# Mutating an antibody Fv against a DUF4143 domain-containing protein

The target was a DUF4143 domain-containing protein from Bacteroidota, possibly just one domain of it. Its site combined a helix carrying both acidic and basic side chains with neighbouring strands and loops.

Target sequence: MENLISSLPDGVTPWFYRTAAGAEIDLVIEVNARKKIAIEIKRSLSPSTSKGFAIGSEDVGATDCFIVYPHRERFALNKYTSAIPLLDMMKELRNIRSS

Starting Fv: VH: DVQLQESGPGLVKPSQSLSLTCTVTGYSITSISFWNWIRQFPGNELEWMGYIDYDGDIYYNPSLKSRISITRDTSKNQFFLQLNPVTTEDTATYYCARDNIRKRIIAYWGQGTLVTVSA VL: DIKMTQSPSLMSASPGEKVTMTCSASSSIEVVYWYQQKPRSSPKPWIYLTSRLLSGVPARFSGSGSGTSYSLTISSMEAEDAATYYCQQNDRPPETFGAGTKLEIK

Folding the sequences together gives this model.
């Protein structure tokens, strides 16, 4: 968590999202009016999507969804969500203002 | 208001190439979304064929991977389908469609164009 | 590929009747999507994330389910609800649709 937050450019404020119904997003990052990132952090080497993350991502209006996990390979879980290593996610977050 | 319109030949001979254009108005194809081709067979079965995304990255249905090509021209705000070679089993109504990326549903469909593959 | 199986393939209902149709997945998925299609028209998004209605969809529609078993329910049939309904998964590529349930009014 702290490594992801420290990777953000100045002026970008992350937040988390949680509901009583079980939707949970570990980090929500608003890049601009049209782009919002949702991140879930998992300890599994075989990450998978969840209903709670899918619902939470719609609730916050996420356009880009990632599951950060402890392995070296980035891959698409489906059209909307990628599994991504911590270091690769940190690189993505450092560059969100460069696009 | 987003609109998608399919265009191309309605009749194609077996072993030839099927080529279709989707013309998009009211939304840039380089804006965050997914740009799909979907077909509907005469028995009404739907098959998702593939997409090109806003960055130009492509995913094809494995059932079509040796025959399908999806490309785009961002200057004309168009994306394209090529299927080669075709058989009579490729006769279908072809749709282009855009996702609502937040809701994760294929939200905006063209009106569809019938392509008949016949000798 | 995840196969989506819809049942029944054809059904009829009188105005005011409760309608339920089912969609089962060949392996577990997280959410399902529903589309309505009327003759000579393209499919329309109808229900997303299993249970959420698209804008303009009447409140008499609902969706439910989990794992491999999902359903669409109309609490009280209206003539305008006659259409073919397709379920879809996009949890694991390739995206797949069910064969549809055609709903007719009696």
């Amino acid at each position: 968590m702290e490594n992801l937050i420290s990777s953000l450019p100045d002026g970008v404020t992350p937040w988390f999202y949680r509901t009583a119904a079980g939707a949970e997003i570990d980090l929500v990052i608003e890049v601009n009016a049209r782009k919002k990132i949702a991140i879930e952090i998992k300890r599994s080497l075989s990450p998978s999507t969840s209903k709670g993350f899918a619902i939470g991502s719609e609730d916050v209006g996420a356009t880009d969804c990632f599951i950060v996990y402890p392995h070296r390979e980035r891959f698409a879980l489906n059209k909307y969500t990628s599994a991504i290593p911590l270091l690769d996610m940190m690189k993505e977050l450092r560059n969100i203002r460069s696009s | 208001d987003v609109q998608l319109q399919e265009s191309g030949p309605g009749l194609v001979k077996p072993s030839q190439s099927l080529s279709l254009t989707c013309t998009v108005t009211g939304y840039s194809i380089t804006s965050i979304s997914f740009w799909n081709w979907i077909r509907q067979f005469p028995g009404n079965e739907l098959e998702w064929m593939g997409y090109i995304d806003y960055d130009g990255d492509i995913y094809y249905n494995p059932s079509l991977k040796s025959r399908i090509s999806i490309t785009r021209d961002t200057s004309k705000n168009q994306f394209f389908l090529q299927l080669n070679p075709v058989t009579t089993e490729d006769t279908a109504t072809y749709y282009c469609a855009r996702d609502n990326i937040r809701k994760r549903i294929i939200a905006y469909w063209g009106q569809g164009t019938l392509v008949t593959v016949s000798a | 590929d995840i196969k989506m199986t819809q049942s029944p393939s054809l059904m009829s209902a009188s105005p005011g009747e409760k309608v339920t149709m089912t969609c089962s997945a060949s392996s577990s998925i997280e959410v399902v999507y529903w589309y309505q299609q009327k003759p000579r028209s393209s499919p329309k998004p109808w229900i997303y994330l299993t249970s959420r209605l698209l804008s303009g969809v009447p409140a008499r529609f609902s969706g439910s389910g989990s794992g491999t078993s999902y359903s669409l329910t109309i609490s009280s049939m209206e003539a305008e609800d006659a259409a073919t309904y397709y379920c879809q998964q996009n949890d694991r590529p390739p995206e797949t649709f069910g064969a549809g349930t055609k709903l007719e009014i009696k």

All structures and binding outcomes here were computed, with nothing measured at the bench. Binder residues are labelled VH or VL, and numbering runs sequentially along each chain, without an antibody scheme.

In the starting model, both chains met the target loop containing Lys79 and Tyr80, while VL also lay against target Lys51, Glu58 and Asp59 on the helix. Each variant was built on the running best and compared with it.

## VH F34H/Y51D

For the F34H/Y51D variant, the interface was predicted to bind better. In CDR-H1, VH Phe34 had rested against target Lys79 and Tyr80; histidine kept the Lys79 contact and hydrogen-bonded to that residue's backbone. In CDR-H2, VH Tyr51 had only touched the same lysine, whereas aspartate formed a salt bridge with it.

Polar partners plausibly suited this lysine better than two large aromatic rings, although this comparison could not divide the credit. Both mutations were carried forward.

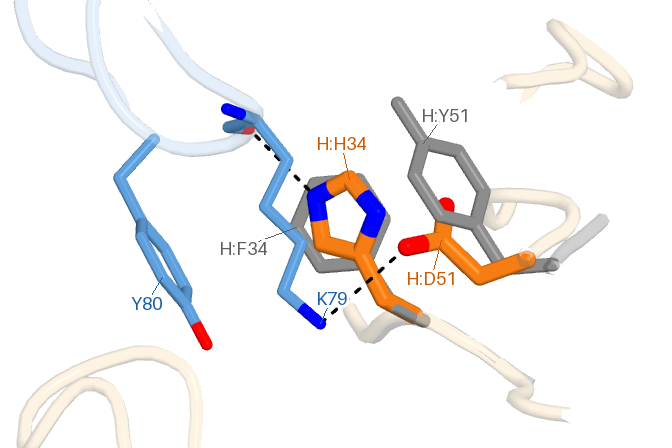
VH F34H/Y51D beside target Lys79 and Tyr80, with old side chains in gray, new ones in orange and target residues in blue. Only one of the repeated predictions is pictured each time, with dashes for its possible hydrogen bonds; the description keeps to bonds found in a majority of the models.

## VL D91S

Following D91S, the binder was expected to hold the target about as tightly as the running best. VL Asp91 in CDR-L3 had hydrogen-bonded to target Thr49 and, through its own backbone, to target Asn78. Serine kept only the backbone bond. VL Glu30 picked up a bond to Thr49 while losing one to the backbone of target Lys51, so local rearrangement may have absorbed the change. Aspartate stayed.

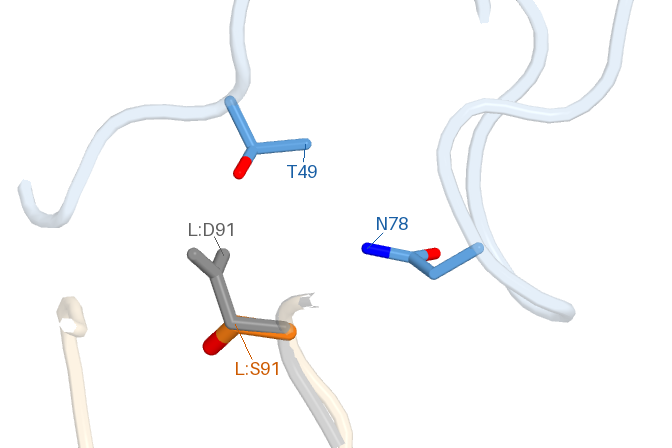
VL D91S with target Thr49 and Asn78.

## VL L49I

Variant L49I showed a loss in computed affinity. VL Leu49 in CDR-L2 had lain against target Ala54 and Glu58, a helical turn apart, but isoleucine reached only Glu58. Isoleucine branches closer to the backbone, which probably made it a poorer shape for spanning that turn. Leucine was retained.

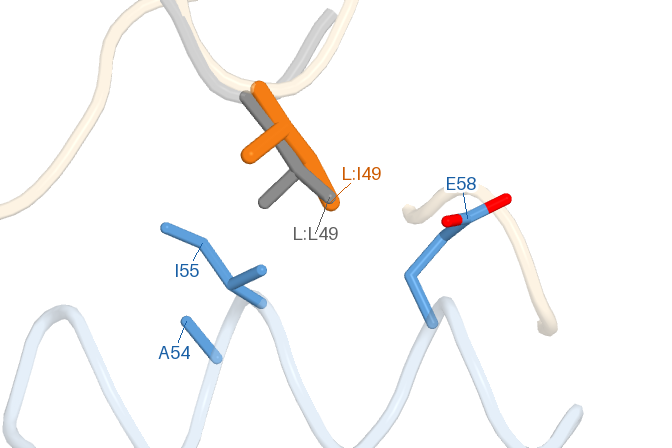
VL L49I with target Ala54, Ile55 and Glu58.

## VH R102P

R102P strengthened predicted binding. VH Arg102 in CDR-H3 had contacted target Gly61 and Thr63 and hydrogen-bonded to the Gly61 backbone. Proline gave up that bond and settled against target Glu58 and Gly61. Elsewhere, VH Arg104 gained contact with target Ala54, and VH Tyr59 with target Lys79.

Proline restricts the backbone, so it may have favored a loop shape that fitted the end of the helix. This variant became the running best.

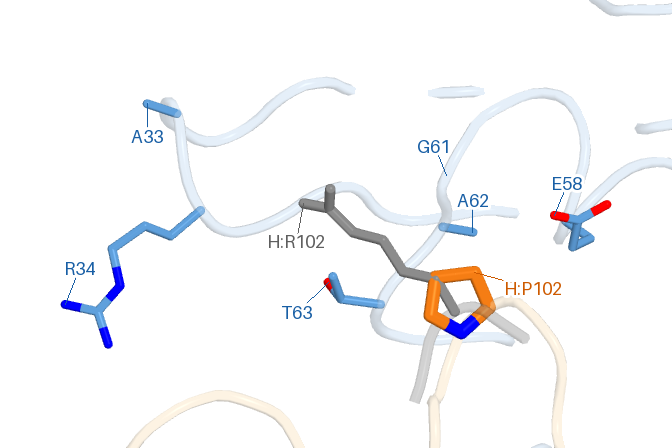
VH R102P with target residues including Glu58, Gly61 and Thr63.

## VH D99M / VL E30T

The modelled outcome of D99M/E30T was a loss of binding. VH Asp99 in CDR-H3 had made a salt bridge with target Lys79 and a hydrogen bond to target Tyr80, and methionine offered both only nonpolar contact. In CDR-L1, VL Thr30 still touched target Thr49 and Ser50 but lost glutamate's contact with target Lys51, including the bond to its backbone.

VH Arg104 also lost its backbone bond to Tyr80 and its contact with target Ala54. A new bond from VL Asn90 to Tyr80 apparently could not compensate, and the pair was dropped.

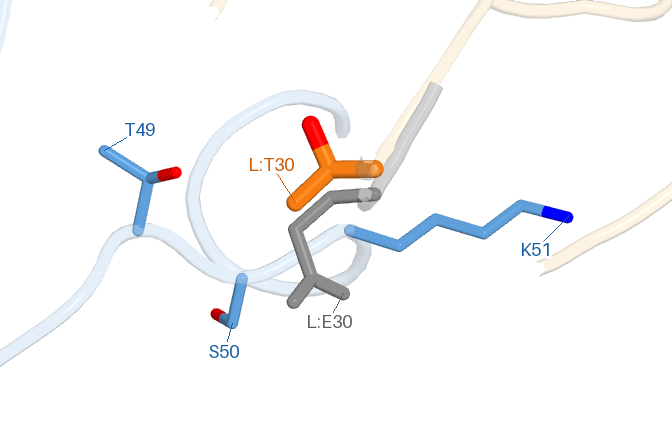
VL E30T with target Thr49, Ser50 and Lys51.

## VH I32Y

For the I32Y variant, the modelled interface bound much as before. VH Ile32 in CDR-H1 had touched target Lys35 and Thr63, while tyrosine touched only Thr63. The larger ring seemed to be tolerated without adding anything useful, so isoleucine remained.

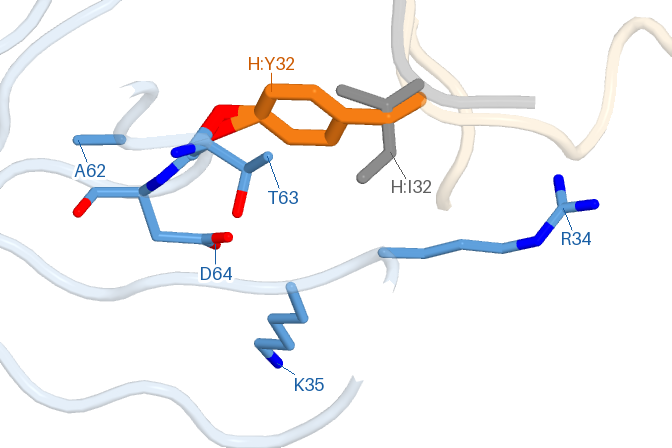
VH I32Y with target residues including Lys35, Thr63 and Asp64.

## VH D99W/I101V

Following D99W/I101V, the binder was predicted to bind far less tightly. VH Trp99 lay against target Lys79 and Tyr80 without aspartate's salt bridge or hydrogen bond. VH Val101, also in CDR-H3, preserved isoleucine's contact with target Thr63. The backbone bond from VH Arg104 to Tyr80 disappeared, and VL Asp91 switched a hydrogen bond from target Thr49 to Tyr80.

Replacing a compact counter-charge with a bulky ring was the likelier cause, though valine was not tested alone. Neither mutation was kept.

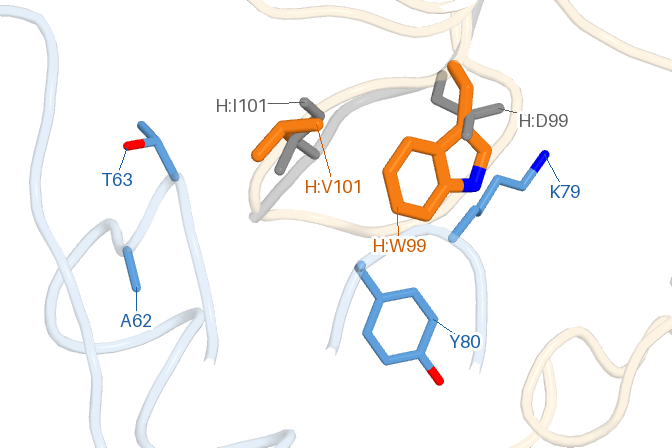
VH D99W/I101V with target Ala62, Thr63, Lys79 and Tyr80.

## VH D99T/R104W

Variant D99T/R104W showed a large loss in predicted affinity. Its position on the target could not be modelled reliably, leaving the new contacts unknown. Previously, VH Asp99 had bonded to target Lys79 and Tyr80, while VH Arg104 in the same loop had met target Ala54 and Tyr80. Disturbing both partners of that tyrosine may have unseated CDR-H3. The running best stood.

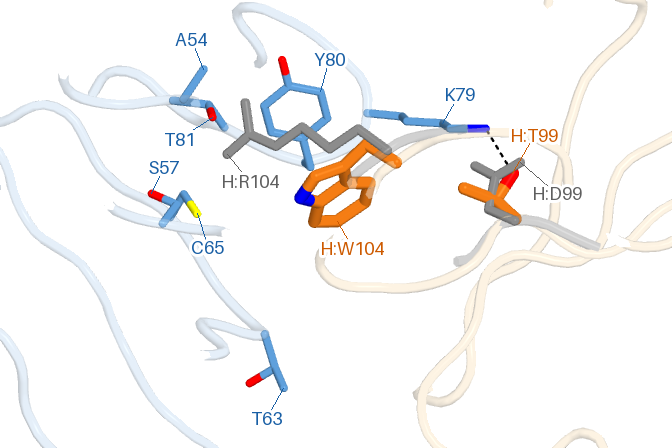
VH D99T/R104W with target residues including Ala54, Lys79 and Tyr80.

## VH H34F/P102R

H34F/P102R greatly weakened computed binding. These reversions left Y51D as the only change from the start. VH Phe34 regained contact with target Tyr80 but lost the bond to the backbone of target Lys79. VH Arg102 recovered its bond to target Gly61, while close contact with target Glu58 was lost both there and at VH Lys103. VH Arg104 also left target Ala54.

This agreed with the earlier benefit of proline, and the size of the drop hinted that histidine helped too. Both reversions were rejected.

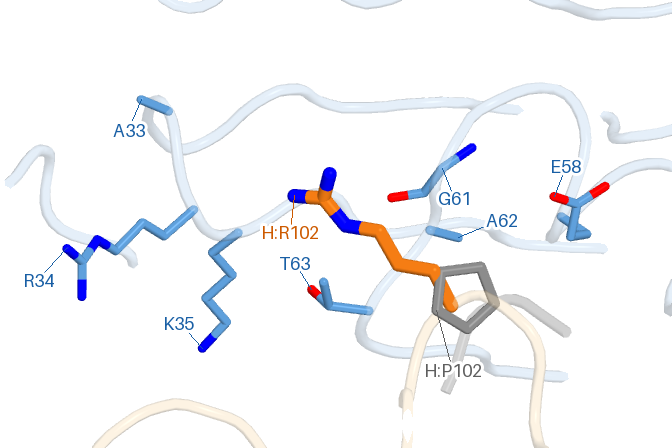
VH P102R with target residues including Glu58, Gly61 and Thr63.

## VL P93F

The predicted outcome of P93F was no real change in binding. VL Pro93 in CDR-L3 had sat against target Leu77 and Asn78, and phenylalanine shifted that contact to target Asn78 and Lys79. It looked like an even exchange of surface, and proline stayed.

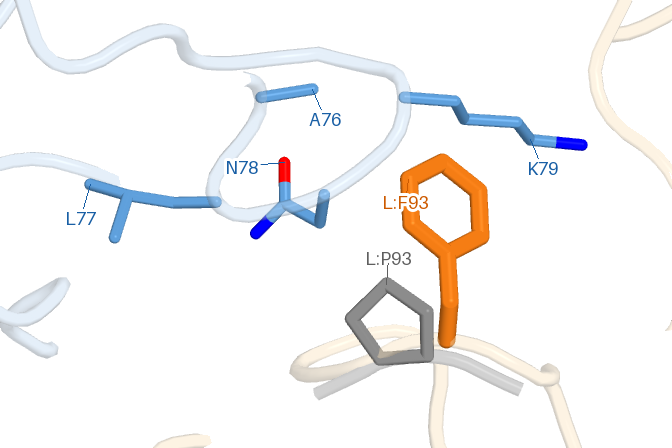
VL P93F with target Ala76, Leu77, Asn78 and Lys79.

## VH Y59W

For the Y59W variant, the interface was computed to bind about equally well. VH Tyr59 in CDR-H2 had touched target Lys79, and tryptophan additionally covered target Ala76 and Asn78. The contacts did not explain why the wider footprint brought no benefit. Tyrosine was retained.

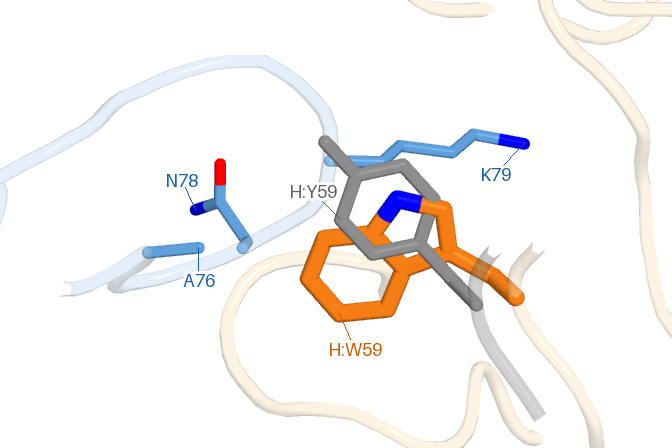
VH Y59W with target Ala76, Asn78 and Lys79.

## VH Y59L/R104V

Following Y59L/R104V, the binder was expected to bind much less tightly. VH Leu59 only grazed target Lys79. VH Val104 kept both the backbone bond and the contact with target Tyr80, but lacked arginine's reach to target Ala54.

Preserving that backbone bond was evidently not enough. The smaller side chains may have left gaps at either position or both, and the pair was discarded.

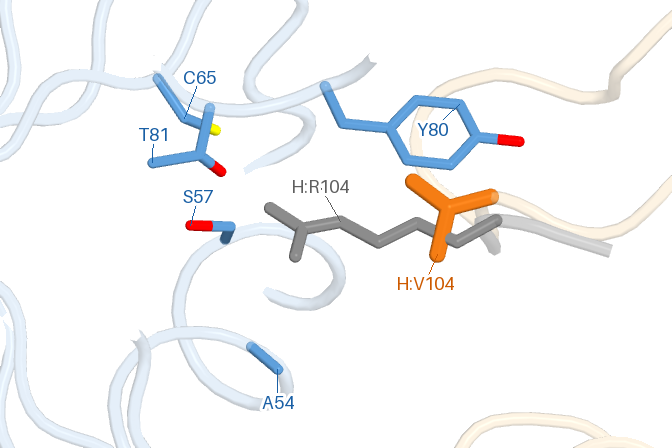
VH R104V with target residues including Ala54, Tyr80 and Thr81.

## VH R104F/I105W

Variant R104F/I105W gave a steep fall in modelled affinity, with no trustworthy arrangement of the complex to inspect. VH Arg104 had engaged target Ala54 and Tyr80, while its CDR-H3 neighbour Ile105 had only brushed Tyr80. Adjacent aromatics might have crowded the loop, or arginine itself might have been missed. Neither mutation was adopted.

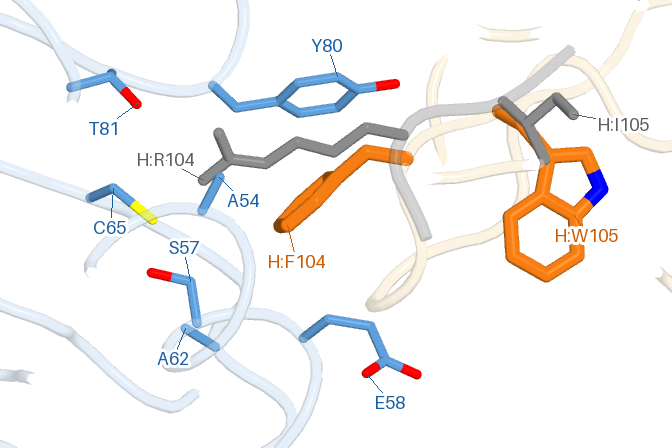
VH R104F/I105W with target residues including Ala54, Glu58 and Tyr80.

## VH Y54K / VL V31I

Y54K/V31I left predicted binding essentially unchanged. VH Tyr54 in CDR-H2 had hydrogen-bonded to target Asp64, whereas lysine found no lasting partner despite its complementary charge. VL Ile31 in CDR-L1 touched target Lys51, as valine had. Either the lost bond mattered little or isoleucine offset it. The pair was not carried forward.

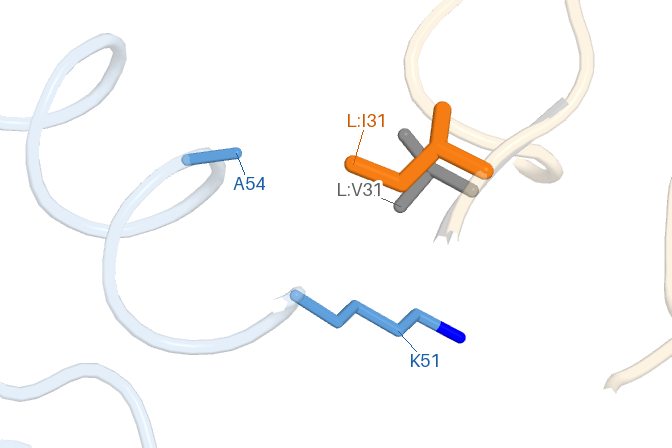
VL V31I with target Lys51 and Ala54.

## VH Y54N / VL V31L

The computed outcome of Y54N/V31L was a gain in binding. VH Asn54 also gave up the bond to target Asp64 and made no persistent target contact, while VL Leu31 remained against target Lys51. Elsewhere, VH Arg104 gained a hydrogen bond to target Thr81, and VH Asp99 added close contact with target Tyr80. VH Tyr59 lost touch with target Lys79, as did VL Leu49 with target Ala54.

Leucine may have fitted the hydrocarbon stem of Lys51 better than valine or isoleucine, or asparagine may have suited CDR-H2. The contacts did not settle which. Both mutations were kept.

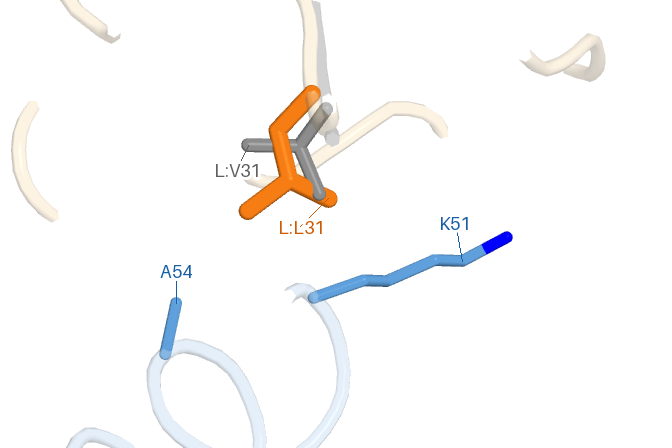
VL V31L with target Lys51 and Ala54.

## The overall best: VH F34H/Y51D/Y54N/R102P and VL V31L

This design was predicted to bind far better than the starting Fv, and its interface was modelled with confidence.

Final Fv: VH: DVQLQESGPGLVKPSQSLSLTCTVTGYSITSISHWNWIRQFPGNELEWMGDIDNDGDIYYNPSLKSRISITRDTSKNQFFLQLNPVTTEDTATYYCARDNIPKRIIAYWGQGTLVTVSA VL: DIKMTQSPSLMSASPGEKVTMTCSASSSIELVYWYQQKPRSSPKPWIYLTSRLLSGVPARFSGSGSGTSYSLTISSMEAEDAATYYCQQNDRPPETFGAGTKLEIK

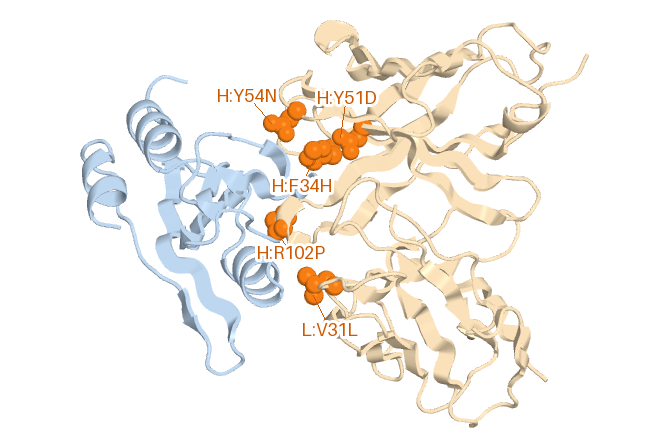
The whole final complex, with the target in pale blue, the binder in pale orange and side chains that differ from the start as orange spheres.

## What this target wanted from a binder

The predictions favored a polar, acidic pocket around target Lys79: salt bridges from VH Asp51, VH Asp99 and VL Glu95, with hydrogen bonds from VH His34 and VH Asn36. Next to it, target Tyr80 was held by VH Asp99, the aliphatic VH Ile101 and the long VH Arg104, which also reached target Ala54 and Thr81.

Along the helix, they favored proline over arginine at VH 102 and leucine over isoleucine at VL 49, each supported by a single mutation. The basic VH Lys103 and VL Arg52 paired with target Glu58, the latter also with target Asp59, though neither was varied. VL Leu31 against target Lys51 was favored in combination with VH Asn54.

The predictions argued most against replacing VH Asp99 or VH Arg104 with uncharged side chains. Every such variant fared worse, although each carried a second mutation. Larger aromatics at VH 32, VH 59 and VL 93 brought no predicted gain, suggesting that matched charge and loop shape counted for more here than added bulk.